How does a small helical protein hold a surface that mixes oily and charged side chains? The site on diphosphoinositol polyphosphate phosphohydrolase 3-alpha, from Magnetospirillum, sets a hydrophobic patch among glutamates and arginines. Covering the patch pushes water away, yet the nearby charges need either water or partners.

Target sequence: MPSPKTRLQFAAFPYRVVDGQPMVALVTSRETRRWILPKGQPEKRLKPHQVAEVEAYEEAGLIGRIVERPLCAFPSLKRLRSGREVPTEVVVFLLEVQHELDNWPERRQRQRRWMSPGEAAAVTGEAGLVPVLLEFEALWV

Starting binder, a 67-residue minibinder with two helices: MQNFTLEELYRLVFWTKHSLKKLKYRYRQLKKNGELTPEKDKEYRRRIREGKKKLREYKRRYKEAAQ

Folding the sequences together gives this model.
Amino acid sequence: MPSPKTRLQFAAFPYRVVDGQPMVALVTSRETRRWILPKGQPEKRLKPHQVAEVEAYEEAGLIGRIVERPLCAFPSLKRLRSGREVPTEVVVFLLEVQHELDNWPERRQRQRRWMSPGEAAAVTGEAGLVPVLLEFEALWV
Amino acid sequence: MQNFTLEELYRLVFWTKHSLKKLKYRYRQLKKNGELTPEKDKEYRRRIREGKKKLREYKRRYKEAAQ
């Protein structure tokens, strides 16, 4: 039997601080319209945090300072083109947002929404993201 | 209109090129695999046209900022 590796995905956790309170940006997934972090697959020519950074641009139109050290990772599932789902590990990179673009590559295919971490935890379609959001919120006591 | 620094414009040019390259690759794959419906063809052609326009805009602004 082959020994499959868990597939990796690299996600940006885009945040900004408004009046001393953190806000996070989520985007809708393309097919199921679930609120998720911007994320992508590994690319040979990009480091993991660079994948997260470019996906934040492509999917969410968000640019800023990406932190190279991962914030965390959480388990998820990826639906393949065959319809089969495989386990993934989403490695998350903190992105301090400096610019929010009005026009970006996937603006017509995805919605972008700023929320408090608590609001994001309530609406996300990624169960593994819930504790990440709640832990992030707790840092801002 | 958003104002970007020279460094930010450099990154925007890079990432817009990257995004456009990925989009064109996906479009070719859909054609090759027989998965390109009329609706997808129209969508991808629009997105590619818009991406080329944006790339030209960021390149122009980069040159202007670099003067």

All structures and outcomes here are computational estimates, and none has been measured. Each mutant is made from, and compared with, the working design, meaning the best so far.

Q: What happens with H to P at position 18, in the binder's first helix?

A: Computed binding goes down sharply. Binder H18 hydrogen-bonds to target E43 and rests against V54, whereas the mutant has no reliable bound structure. Proline cannot donate that bond and probably distorts the helix too.

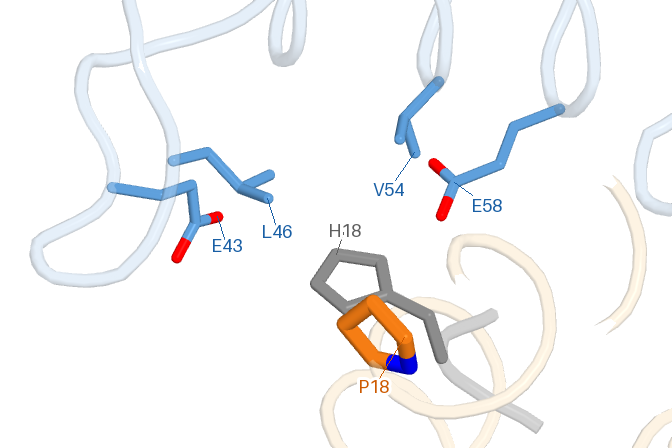
H to P at position 18, with the old side chain gray, the new one orange, and target E43, L46, V54 and E58 blue. Dashes in these pictures mark polar contacts in a single prediction; the description keeps to bonds found in a majority of the models.

Q: One turn along, what about K to H at position 22?

A: Predicted affinity is far lower. Binder K22 forms salt bridges with target E43, E55 and E58. The mutant cannot be placed with confidence, but a shorter, mostly neutral histidine seems poorly suited to this acidic cluster.

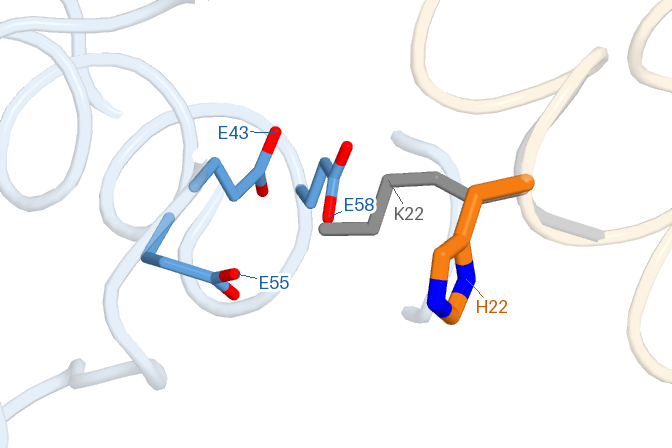
K to H at position 22, overlaid on the earlier pose, with target E43, E55 and E58.

Q: How does H to K at position 18 fare?

A: It is inferior by the score. Lysine turns the hydrogen bond with target E43 into a salt bridge and leans on L46 instead of V54. Meanwhile binder K22 loses its own bridge to E43, suggesting that the two lysines compete for one carboxylate.

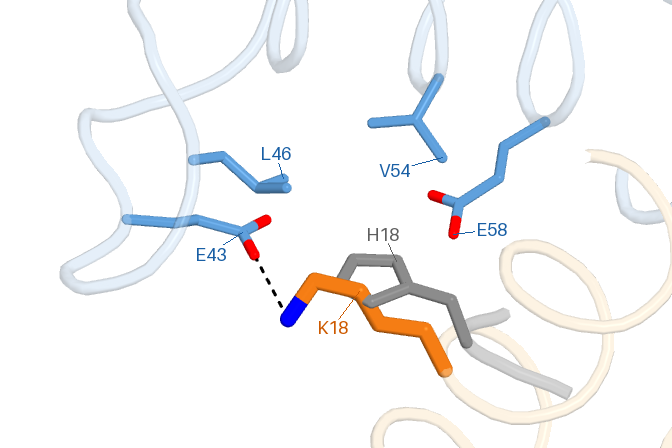
H to K at position 18, with target E43, L46, V54 and E58.

Q: In the second helix, what follows from R to K at position 47?

A: The mutant is expected to be a much weaker binder. Binder R47 lies against target Q109, near the similarly charged R30, and the mutant's placement is uncertain. Since lysine keeps the charge, arginine's reach or flat end group may matter, though the contacts do not explain so large a drop.

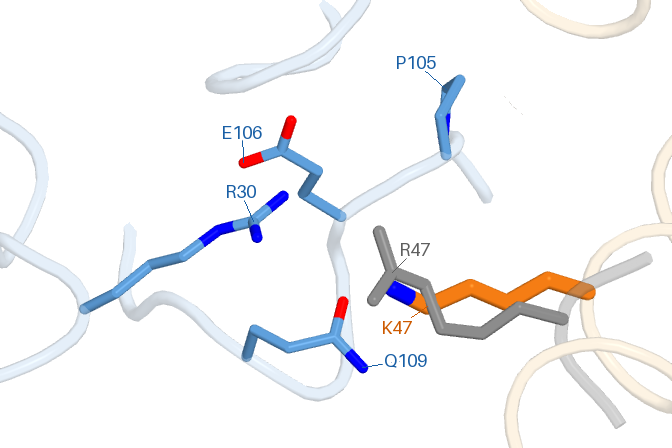
R to K at position 47, with target R30, P105, E106 and Q109.

Q: What does W to L at position 15 do, midway along the first helix?

A: Computed binding goes up greatly, and the edit joins the working design. Tryptophan covers target E53, V54, Y57 and I63, and leucine keeps all but I63. Binder R11 gains a hydrogen bond to target Q98, and binder S19 now touches target Y57 and hydrogen-bonds to E58, although binder R47 leaves target Q109. The smaller side chain plausibly lets the whole helix settle more snugly.

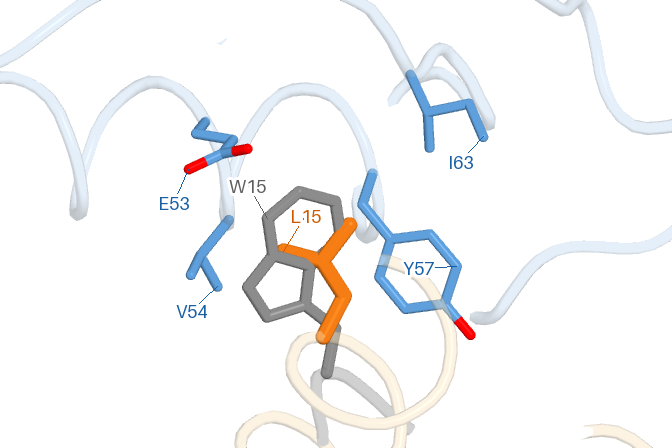
W to L at position 15, with target E53, V54, Y57 and I63.

Q: Suppose the second helix takes both R to K at position 46 and E to I at position 50?

A: Predicted affinity is much lower. Binder R46 lies along target R108, with which binder E50 forms a salt bridge. In the mutant, K46 keeps the like charge nearby without the packing, and I50 finds no lasting partner. Binder Q2 picks up target D102, but uncompensated repulsion may outweigh that. Neither edit can be blamed alone.

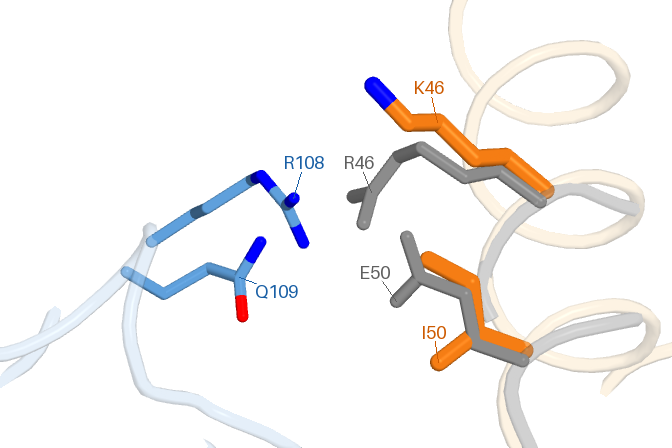
R to K at position 46 and E to I at position 50, with target R108 and Q109.

Q: What comes of F to G at position 4, in the binder's opening loop?

A: The result is far inferior by the score. The phenyl ring sits against target H99 and L101, and glycine holds neither. Binder Q2, T16 and H18 also lose hydrogen bonds, while binder R11 gains contacts with target I63 and G64. The ring seems to anchor this end of the binder.

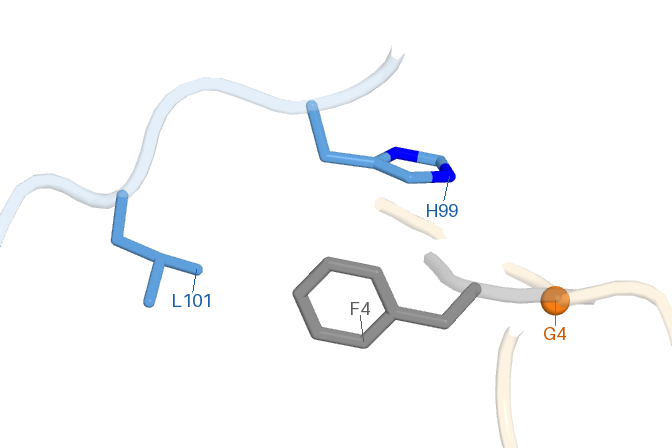
F to G at position 4, with target H99 and L101.

Q: And S to N at position 19, in the first helix?

A: Computed binding goes down steeply. Serine fits against target Y57 and E58 and hydrogen-bonds to the latter. Asparagine keeps that bond but trades Y57 for target P105, and the contacts of binder T16 and K22 shift as well. The larger amide may be too bulky for this spot.

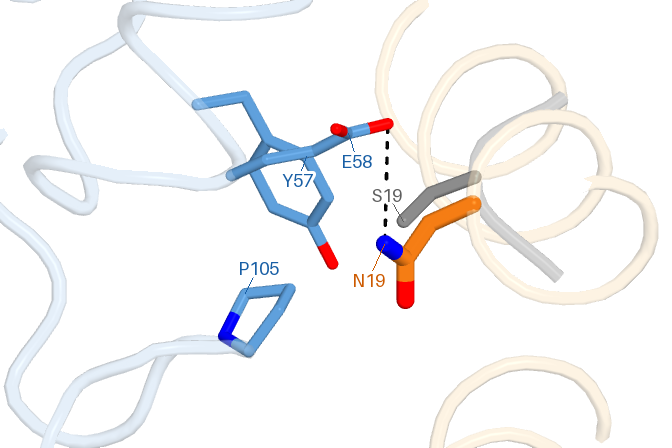
S to N at position 19, with target Y57, E58 and P105.

Q: Where does R to P at position 11, in the same helix, lead?

A: To a far lower predicted affinity. Binder R11 makes a salt bridge with target E53 and a hydrogen bond with Q98, and no dependable complex emerges for the mutant. Proline can supply neither interaction and lacks the backbone NH that a helix uses, so both effects may contribute.

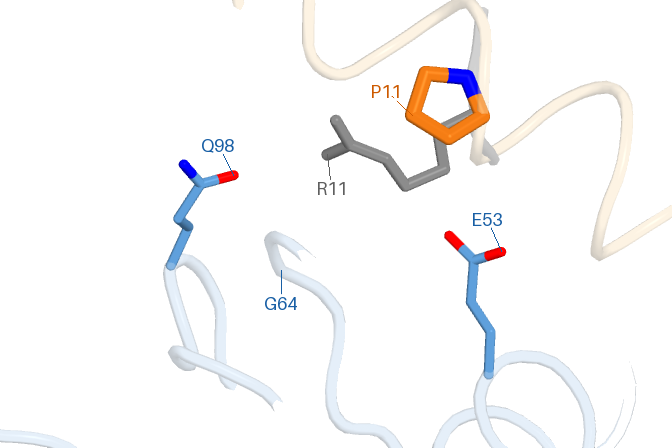
R to P at position 11, with target E53, G64 and Q98.

Q: Between the helices, what is the effect of E to D at position 35?

A: Computed binding is essentially unchanged, so the working design keeps glutamate. Either acid only grazes target R81, which may be why length matters little. A new salt bridge from binder E50 to target R107 brings no evident gain.

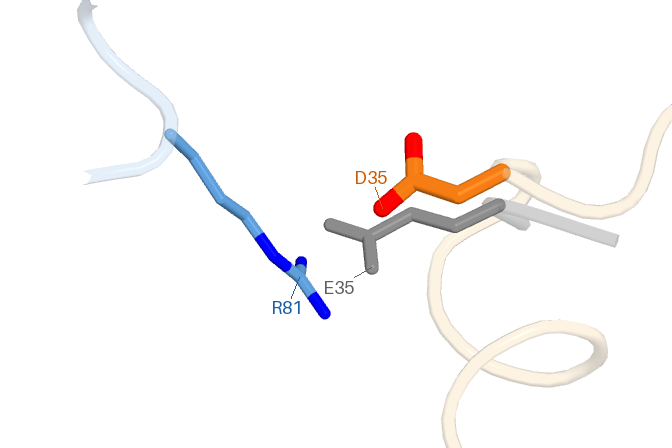
E to D at position 35, with target R81.

Q: What about E to W at position 35?

A: This mutant is expected to be a weaker binder. Tryptophan gives up the faint contact with target R81 without finding another, and binder R11 loses its salt bridge to target E53. An acid near R81 may help, though the distant change has no obvious explanation.

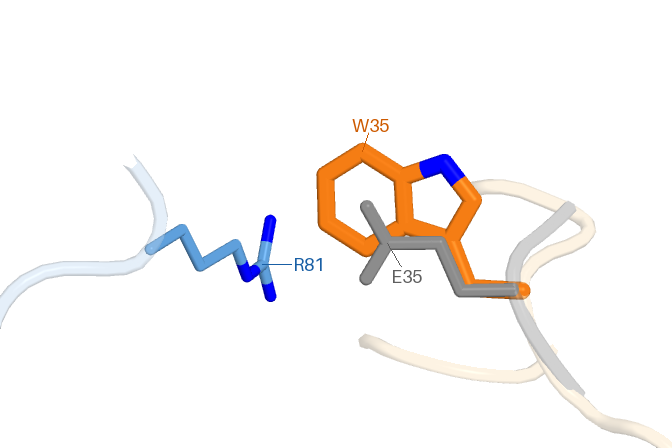
E to W at position 35, with target R81.

Q: How does the first helix take E to R at position 8 together with F to L at position 14?

A: Predicted affinity is far lower. Binder E8 touches and hydrogen-bonds to target H99, while binder F14 only brushes target L46 and V54. The mutant's binding geometry is unresolved. Reversing the charge beside H99 is a plausible cause, but the edits are not tested separately.

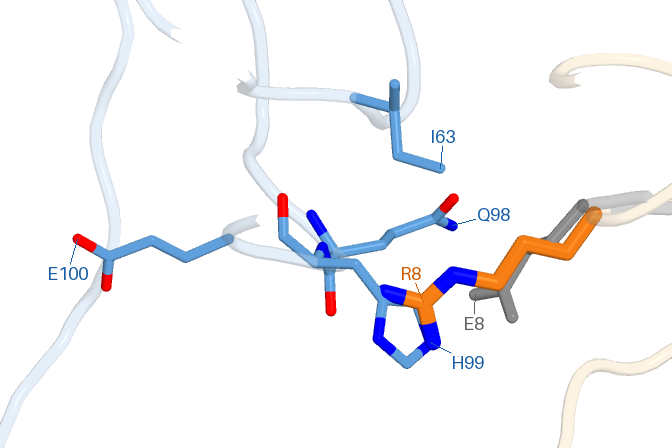
E to R at position 8, overlaid on the earlier pose, with target I63, Q98, H99 and E100.

Q: What does T to A at position 16, also in the first helix, bring?

A: It is superior by the score and is carried forward. Threonine's hydrogen bond to target Y57 gives way to simple packing by alanine. Binder L15 now reaches target I63, although binder S19 loses its bond to target E58. A close nonpolar fit may be worth more here than those hydrogen bonds.

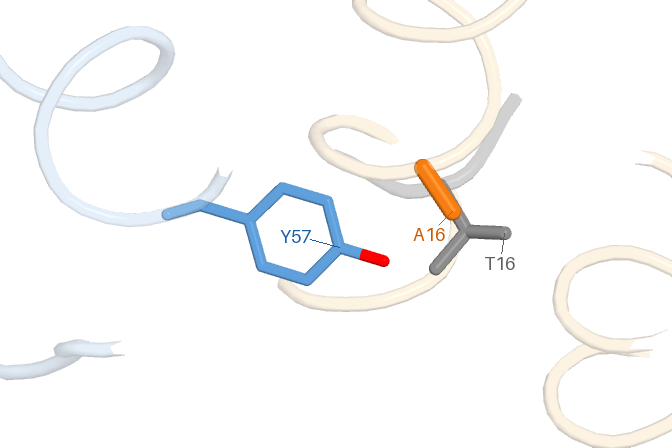
T to A at position 16, with target Y57.

Q: What if F to W at position 4 accompanies E to Y at position 8?

A: Computed binding goes down a long way. Binder W4 fails to hold target H99 and L101, and binder Y8 meets target I63 and H99 without glutamate's hydrogen bond. Binder Q2 also releases target E100 and L101, and binder L12 leaves target Y57. The larger rings may crowd this end, though their separate shares are unknown.

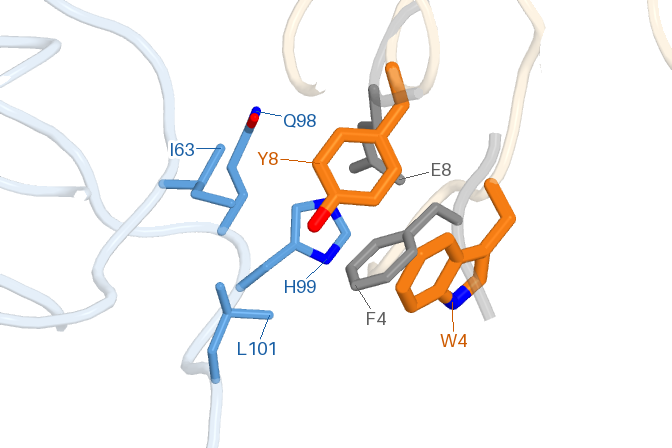
F to W at position 4 and E to Y at position 8, with target I63, Q98, H99 and L101.

Q: How do L to T at position 23 and K to S at position 54, one in each helix, fare together?

A: Predicted affinity is higher, and both enter the working design. Binder L23 has no consistent partner, while T23 skims target E58. Binder K54 lightly meets target Y57 and N103, and S54 only N103. Binder S19 regains its hydrogen bond to target E58 as binder A16 leaves target Y57. Less bulk at the rim may help, but such faint contacts neither settle the cause nor single out one edit.

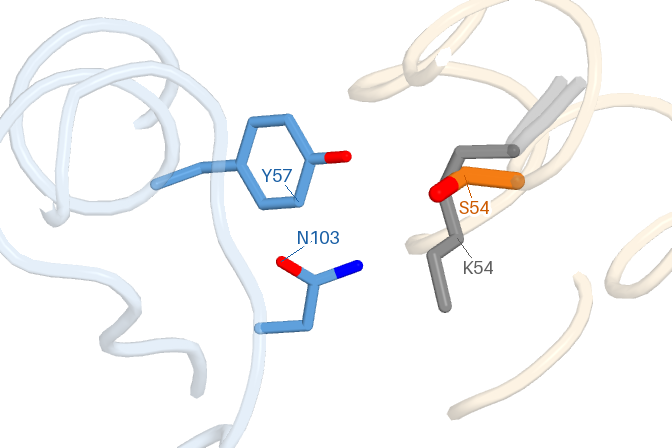
K to S at position 54, with target Y57 and N103.

Q: What happens with E to D at position 8?

A: The two designs are about level by the score, and glutamate stays. Aspartate loses the packing against target H99 but keeps the hydrogen bond, which suggests that the bond or the charge matters more than length.

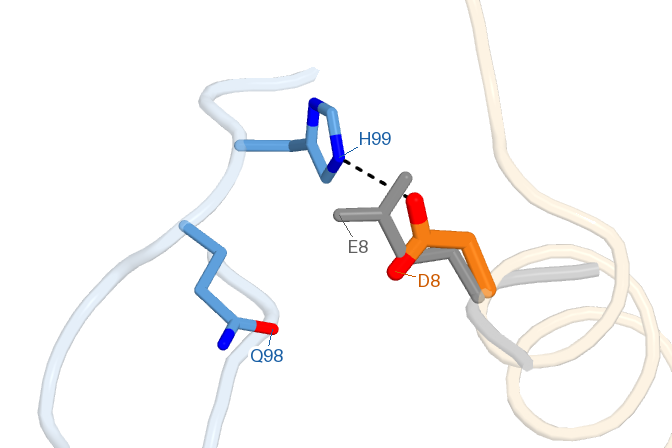
E to D at position 8, with target Q98 and H99.

The best design overall carries W to L at position 15, T to A at position 16, L to T at position 23 and K to S at position 54. Its interface is confidently modelled, and it is expected to be a much stronger binder than the start.

Final sequence: MQNFTLEELYRLVFLAKHSLKKTKYRYRQLKKNGELTPEKDKEYRRRIREGKKSLREYKRRYKEAAQ

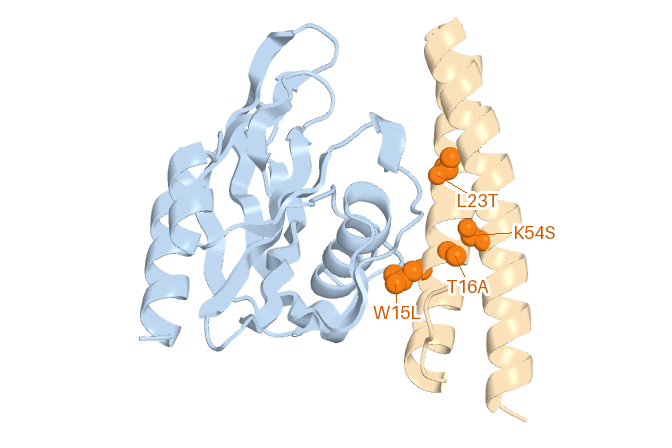
The final complex, with the target pale blue, the binder pale orange, and side chains that differ from the start as orange spheres.

So what does this target want? The predictions favor a first helix that lies close against target V54, Y57 and I63, using leucines at binder positions 12 and 15 and small residues at 16 and 19. Polar partners surround this core: binder R11 for target E53, binder H18 for target E43, and binder K22 for the target's E43, E55 and E58 cluster. At one end, phenylalanine at position 4 covers target H99 and L101, and either acid at position 8 suits H99.

On the second helix, the predictions favor keeping binder E43 and E50 opposite target R30 and R108, along with binder R46 and R47, the latter paired with target E106 in the final model. They also favor an acid over tryptophan at position 35, and the smaller pair at 23 and 54. They disfavor proline in the first helix, bulk against the central patch, a second lysine competing for target E43, and edits that remove the partners of the target's charges.